# Designing a minibinder against a gammaproteobacterial dehydratase

The target is a dehydratase from Gammaproteobacteria: MKKTLWIDPEHPCLPGHFPGQPVVPGVLLLDAVQAALEEELGQMHALRLVQVKFLRPLLPAQAAQLTLEPSGKGGWRFHIQHGDESIARGEVMAS

The starting binder is: MEDFTVEIPLKVFRRFLDIFIEYLKNNGKPEEAYKALRELLKSDDEEVRKSALVLFYFYFLAQ

Folding the sequences together gives this model.
Amino acid sequence: MKKTLWIDPEHPCLPGHFPGQPVVPGVLLLDAVQAALEEELGQMHALRLVQVKFLRPLLPAQAAQLTLEPSGKGGWRFHIQHGDESIARGEVMAS
Amino acid sequence: MEDFTVEIPLKVFRRFLDIFIEYLKNNGKPEEAYKALRELLKSDDEEVRKSALVLFYFYFLAQ
């Protein structure tokens, strides 16, 4: 699946992360991945993370694309990118 | 922490998000956030402690 991620520059998490230089927190990106995986599966109780890497910061109002694809091991590979720049990638599983 | 595997119960994930989003909305008085994180780190459940450390790491990883 593919989804567009866009974090409103007025998102409540940004004033403290970081004052004067807003950056989307990595845990908020994981929240988007979890929500996309739950949409695919219907219900989940835990999120298993495998080899998750944050490669570049994502700024507010930068459009990002989340790609979520089945892996060969019963999990799901995710990739978040802004244009040609990788923001985050890894593998997730639902329990 | 390049090659790791961790399982995070969604209840712990949501609790963490609620605490830190509320803290960040108030322009960050870090003492309350660290107090809440410290309590999670002192849990007698190893999975809760491990999840809190991973979430704290991911929270501050955007460099």

All structures and binding outcomes here are a model's predictions, not measurements.

## The paired strands and the adjoining helix

Round 1 changes binder Thr5 to Asp and Leu17 to Met, and is predicted to improve binding. Thr5 only rests against target Arg48, whereas the aspartate forms a salt bridge with it. Met17 keeps leucine's contacts with target Val27 and Asp31. Backbone pairing also shifts from target Gln51 to Val50 and Val52. The charge pair is a plausible cause, though it is not tested alone. Both changes enter the working design.

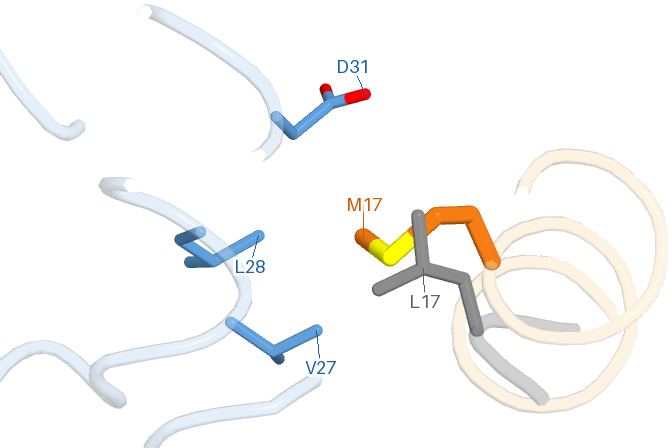
Leu17 to Met beside target Val27 and Asp31, with the old side chain gray, the new one orange and target residues blue. Dashes in these pictures mark polar contacts in a single prediction; some don't hold up in repeat predictions, and the text doesn't count them.

Round 2, Leu10 to Ala with Gln63 to Ser, leaves predicted binding about the same. Alanine gives up packing on target Gln34, Met44 and Ala46 but keeps the backbone hydrogen bond to His45, while Ser63 loses the bond to target His17. Neither original side chain seems essential, and the working design stands.

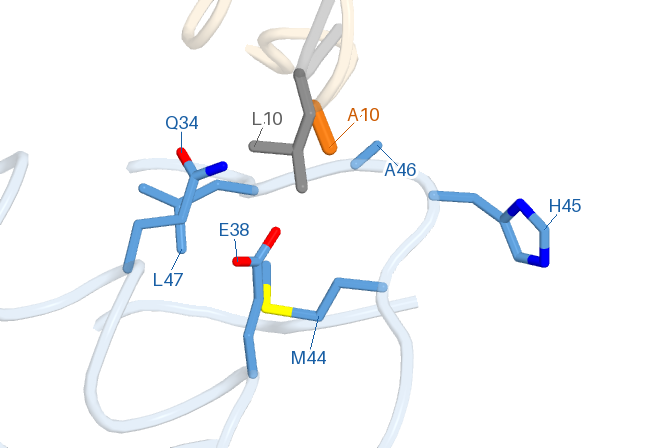
Leu10 to Ala near target Gln34, Met44, His45 and Ala46.

In round 3, Asp5 to Pro makes little predicted difference and is set aside. Proline cannot form the salt bridge to target Arg48, but binder Glu7 takes it over, which may offset the loss.

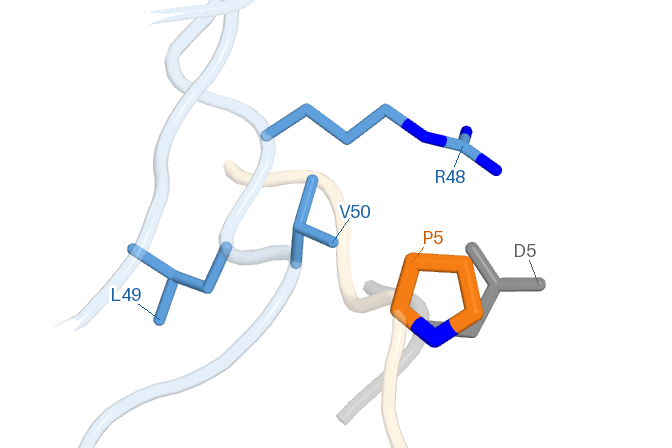
Asp5 to Pro beside target Arg48, Leu49 and Val50.

Round 4 changes Val6 to Ile, with no appreciable effect on predicted binding. Both branched residues pack on target Leu49 and pair with its backbone, so the extra carbon appears to add little. Valine stays.

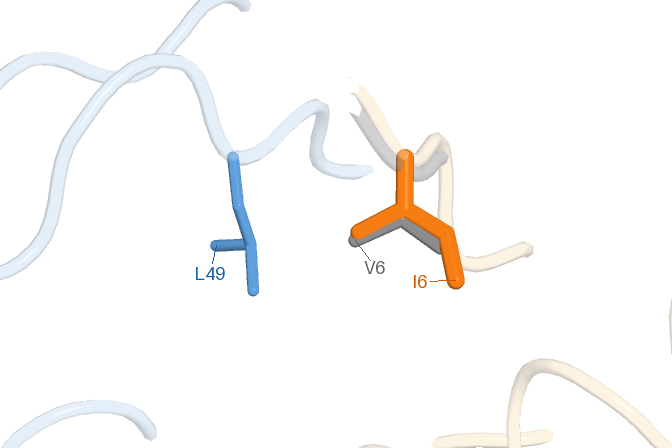
Val6 to Ile against target Leu49.

Round 5 combines Phe4 to Tyr, Leu10 to Gln, Phe13 to Ile and Leu55 to Ile, and is predicted to impair binding severely. In the working design, Phe4 lies on target Leu49 and Val52, and Phe13 on Leu30, Asp31 and Leu47. Added polarity and a lost ring may spoil this largely nonpolar packing, but the variant cannot be placed reliably. It is dropped.

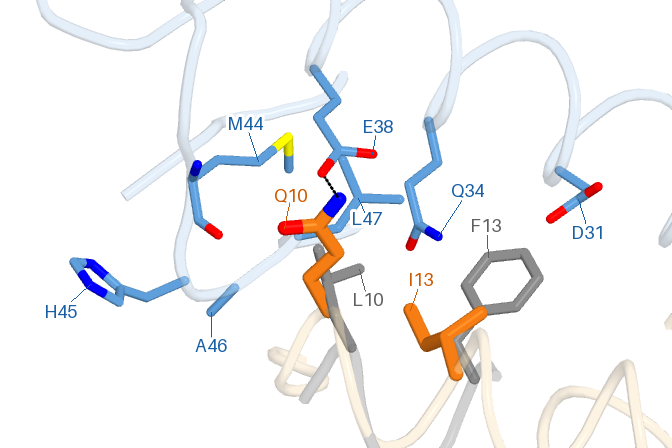
Leu10 to Gln and Phe13 to Ile near target Asp31, Gln34 and Leu47.

## The first helix and the amino terminus

With Ile21 to Val in round 6, predicted binding holds steady. Isoleucine only grazes target His11 and Pro12, so there is probably little packing to lose. The change is not kept.

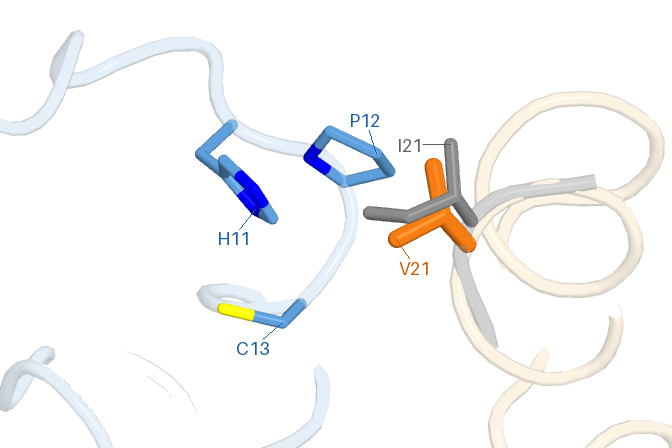
Ile21 to Val near target His11, Pro12 and Cys13.

Round 7 brings Phe4 to Trp, Val6 to Asn, Ile8 to Trp and Lys25 to Val. The set is predicted to impair binding greatly and is discarded. The original residues at 4, 6 and 8 all touch target Leu49, and Lys25 rests on target Pro12. Bulky indoles and a polar amide may disrupt the strand's packing, although there is no dependable pose to check.

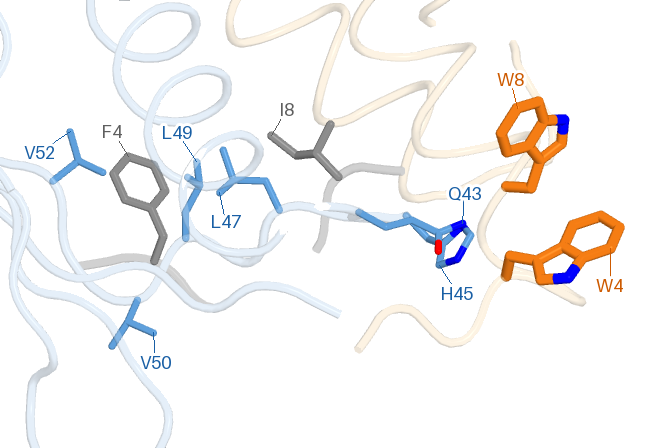
Phe4 to Trp and Ile8 to Trp, laid onto the earlier pose, near target Leu47, Leu49 and Val52.

Round 8 changes Phe16 to Glu, which is predicted to improve binding greatly. The phenylalanine touches target Val27, yet the glutamate has no consistent partner, so its own contacts do not explain the gain. Elsewhere, binder Leu10 reaches target Leu47, Ile21 settles on Pro12, and Tyr34 hydrogen-bonds to the Gly16 backbone. Removing the ring may let the helices seat differently. Glu16 joins the working design.

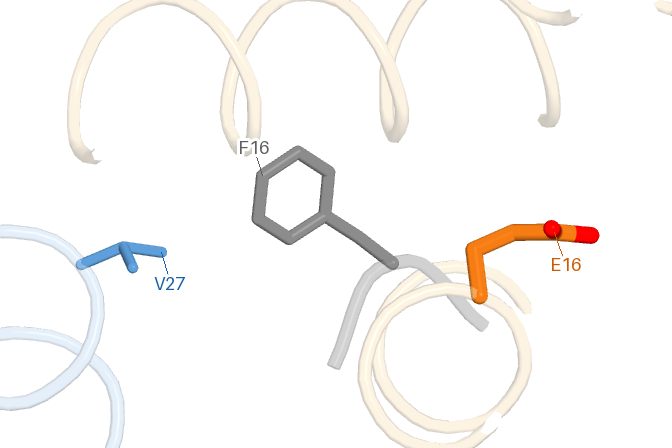
Phe16 to Glu near target Val27.

Round 9 pairs Glu2 to Trp with Ile21 to Met, and is predicted to impair binding sharply. Trp2 loses both the salt bridge to target Lys53 and the backbone bond to Val52, and binder Phe4 comes unpaired from target Val50. Met21 keeps target His11 but trades Pro12 for Cys13. A frayed strand is a likely explanation, though the changes are not separated. Neither is kept.

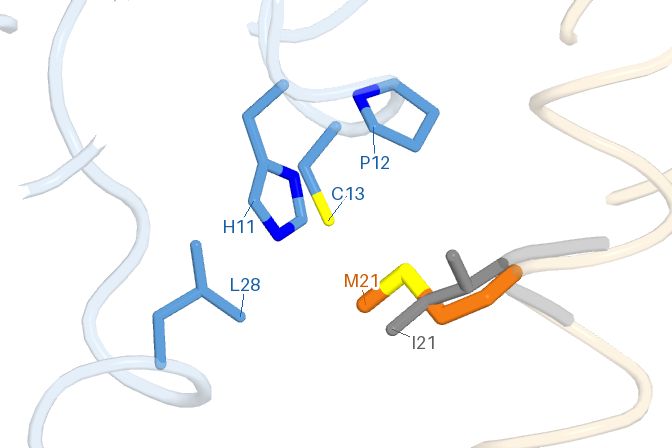
Ile21 to Met beside target His11, Pro12 and Cys13.

In round 10, Met1 to Ser and Met17 to Leu are together predicted to improve binding. Met1 hardly reaches the target, whereas the small, polar serine lies against target Lys53. The restored Leu17 touches target Asp31 where methionine touches Val27. Either could contribute, and both carry forward.

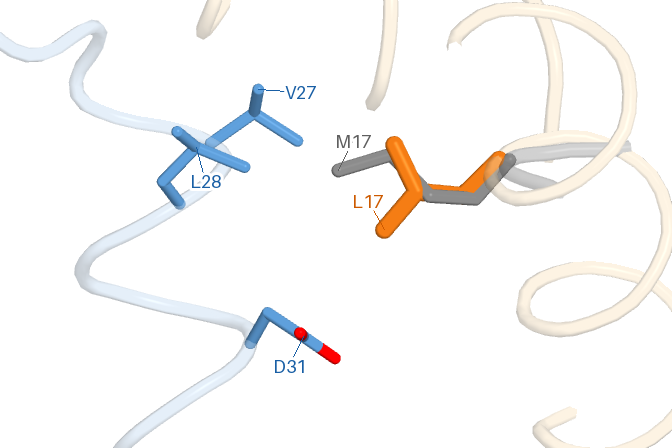
Met17 to Leu beside target Val27, Leu28 and Asp31.

## Around the target's His11 to His17 loop

Round 11, Pro30 to Asp, is predicted to impair binding. Both residues sit against target Gly16, but binder Tyr34 loses its hydrogen bond to that glycine's backbone. A carboxylate may be unwelcome beside the loop, or proline's rigidity may help position the binder's second helix. Proline stays.

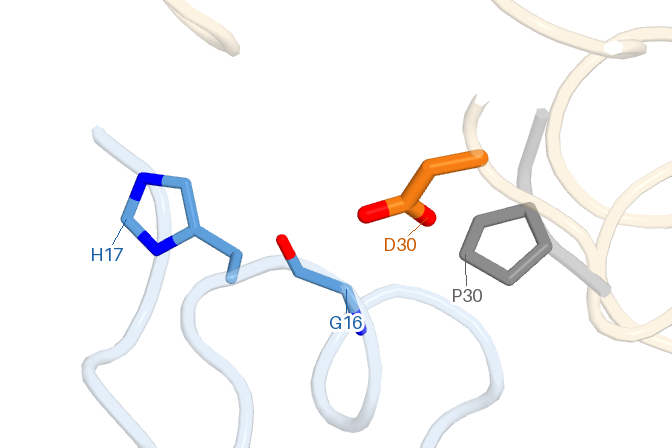
Pro30 to Asp beside target Gly16 and His17.

Round 12 makes the changes Phe4 to Tyr, Ile21 to Val, Lys25 to Ile and Ala62 to Thr. Predicted binding falls steeply, and the set is dropped. No trustworthy pose emerges to explain it. Val21 is tolerated alone in round 6, but that precedes Ile21 settling on target His11 and Pro12. The new hydroxyls may also suit the nonpolar sites poorly, since Phe4 meets target Leu49 and Val52, and Ala62 meets Phe54.

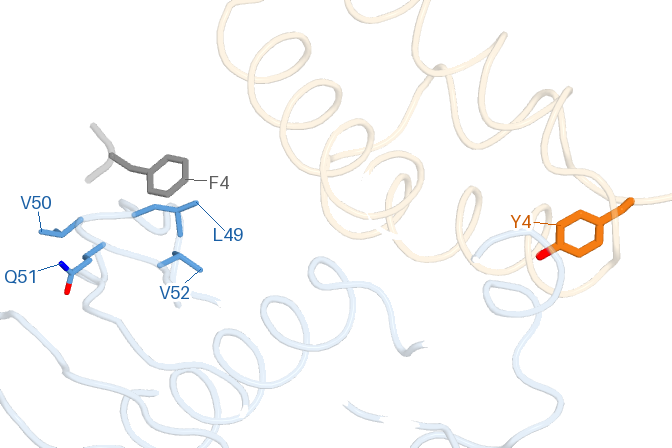
Phe4 to Tyr, laid onto the earlier pose, near target Leu49, Gln51 and Val52.

Ile21 to Leu and Pro30 to Leu, in round 13, are predicted to impair binding heavily. The original residues touch the same target loop, Ile21 at His11 and Pro12, and Pro30 at Gly16. The variant's placement is uncertain, but since both replacements are nonpolar, shape or backbone geometry probably matters here. The working design is unchanged.

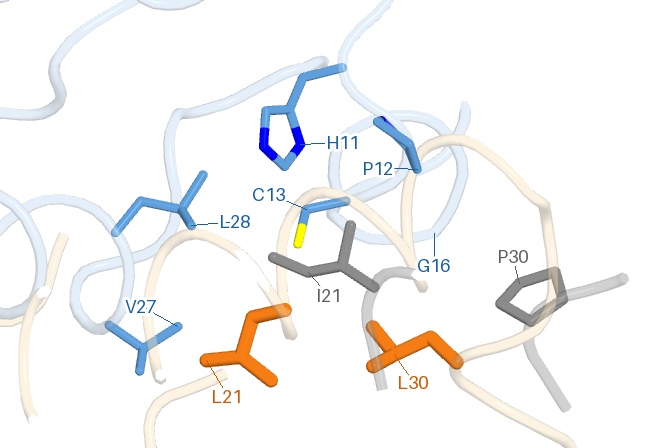
Ile21 to Leu and Pro30 to Leu, laid onto the earlier pose, near target His11, Pro12 and Gly16.

## The third helix and the patch around target Val27

Round 14 changes Leu55 to Trp and Phe58 to Leu, and is predicted to impair binding substantially. Position 55 touches target Val27 either way. Phe58 spans target Val27, Leu30, Leu49, Val52 and Phe54, while leucine misses Leu49 and Val52 and loses the backbone bonds to Gly26 and Val27. An underfilled pocket seems likely, though tryptophan's bulk may contribute. Both are rejected.

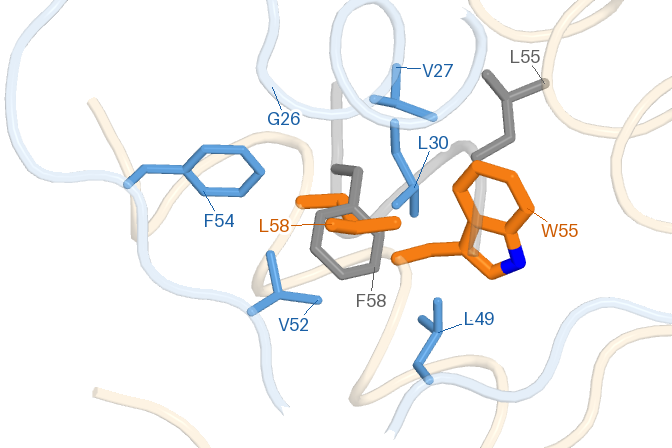
Phe58 to Leu and Leu55 to Trp among target Val27, Leu30, Leu49, Val52 and Phe54.

Round 15 combines Phe4 to Trp, Ile8 to Tyr, Tyr34 to Glu and Phe58 to Gln. Binding is predicted to be far worse, and nothing is kept. With no reliable complex, the reasons are inferred: larger rings may crowd target Leu49, the tyrosine that bonds to target Gly16 is gone, and an amide is a poor match for a hydrophobic pocket.

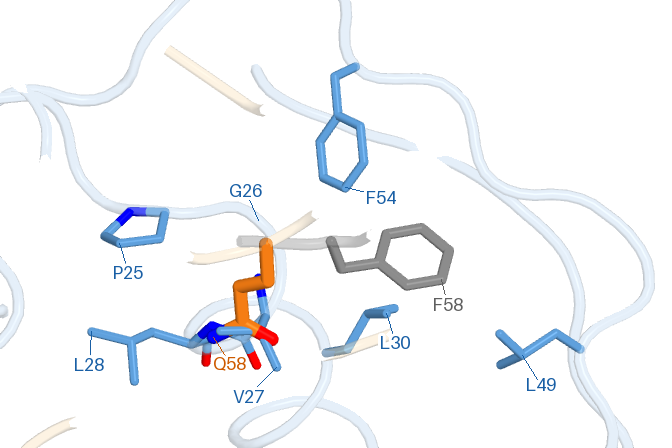
Phe58 to Gln, laid onto the earlier pose, near target Val27, Leu30, Leu49 and Phe54.

## The junction of strand and helix

In round 16, Leu10 to Thr is essentially neutral for predicted binding. Threonine keeps leucine's packing partners and adds hydrogen bonds to target Gln34 and the Met44 and His45 backbone. However, binder Arg14 loses its bond to target Gln34, and binder Tyr34 its bond to Gly16, which may cancel the benefit. The working design keeps leucine.

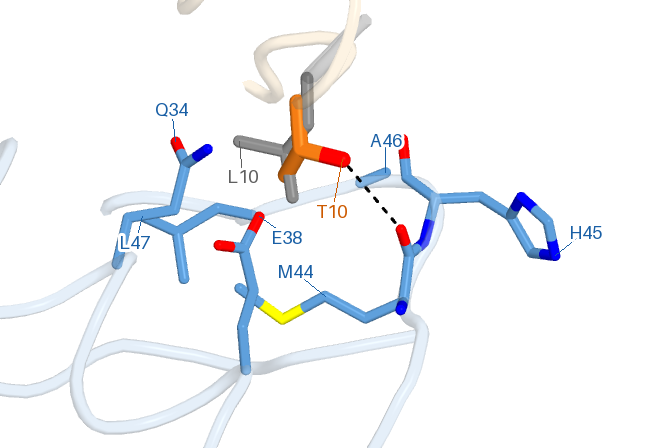
Leu10 to Thr beside target Gln34, Met44 and His45.

Round 17 joins Val6 to Ile, Glu7 to Thr, Leu10 to Thr and Asp18 to Asn, and is predicted to improve binding. Ile6 supplies packing on target Leu49 that valine by now lacks, and Thr7 lies on target Arg48 where Glu7 touches Ala46. Thr10 makes its new hydrogen bonds again, this time with binder Tyr34 still bonded to target Gly16. Position 18 has no stable target contact before or after. Ile6 and Thr10 are each neutral alone in earlier rounds, so the gain may come from their combination or from the other changes. All four are kept.

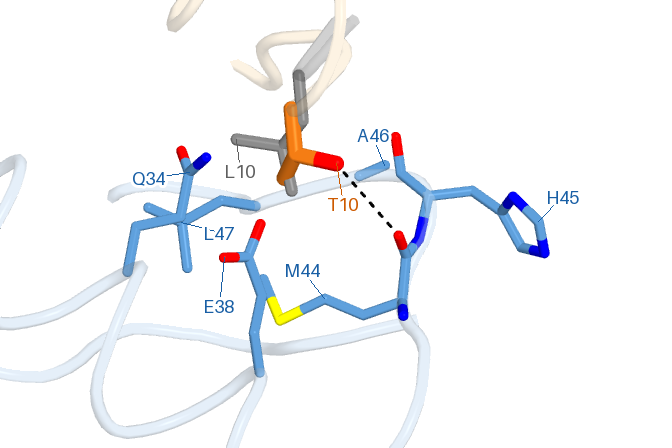
Leu10 to Thr among target Gln34, Met44, His45 and Ala46.

## The whole interface

The round 17 design is the best overall, and is predicted to bind far better than the start: SEDFDITIPTKVFRRELNIFIEYLKNNGKPEEAYKALRELLKSDDEEVRKSALVLFYFYFLAQ

It carries Ser1, Asp5, Ile6, Thr7, Thr10, Glu16 and Asn18 in place of the starting residues.

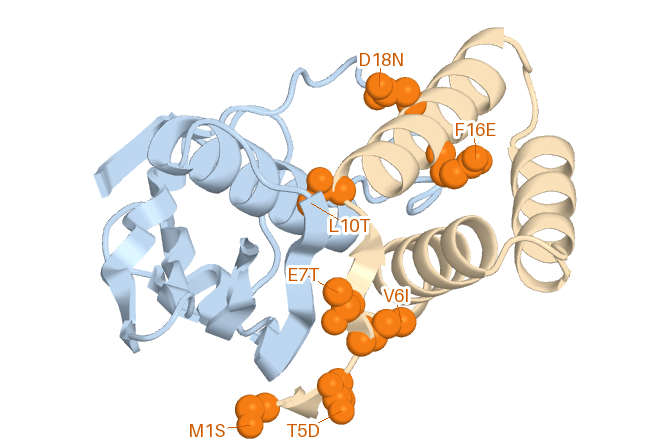
The final complex, with the target pale blue, the binder pale orange and side chains that differ from the start as orange spheres.

The predictions favor a binder strand whose positions 2, 4, 6 and 8 pair with the target backbone from Leu47 to Val52. Phe4 and branched aliphatic residues at 6 and 8 cover its nonpolar side, and an acidic residue sits within reach of target Arg48. Position 10 accepts leucine, alanine or threonine, all of which keep the backbone bond to target His45.

On the helices, they favor phenylalanine at 58 to fill the target's hydrophobic patch, and Ile21, Pro30 and Tyr34 against the target loop around Pro12 and Gly16. Glutamate in place of phenylalanine at binder position 16 gives the only predicted gain traced to a single change, apparently an indirect one.

They argue against aspartate at binder position 30. Less certainly, because these come only in combinations, they also disfavor bulkier aromatics along the binder strand and smaller or polar residues at 58.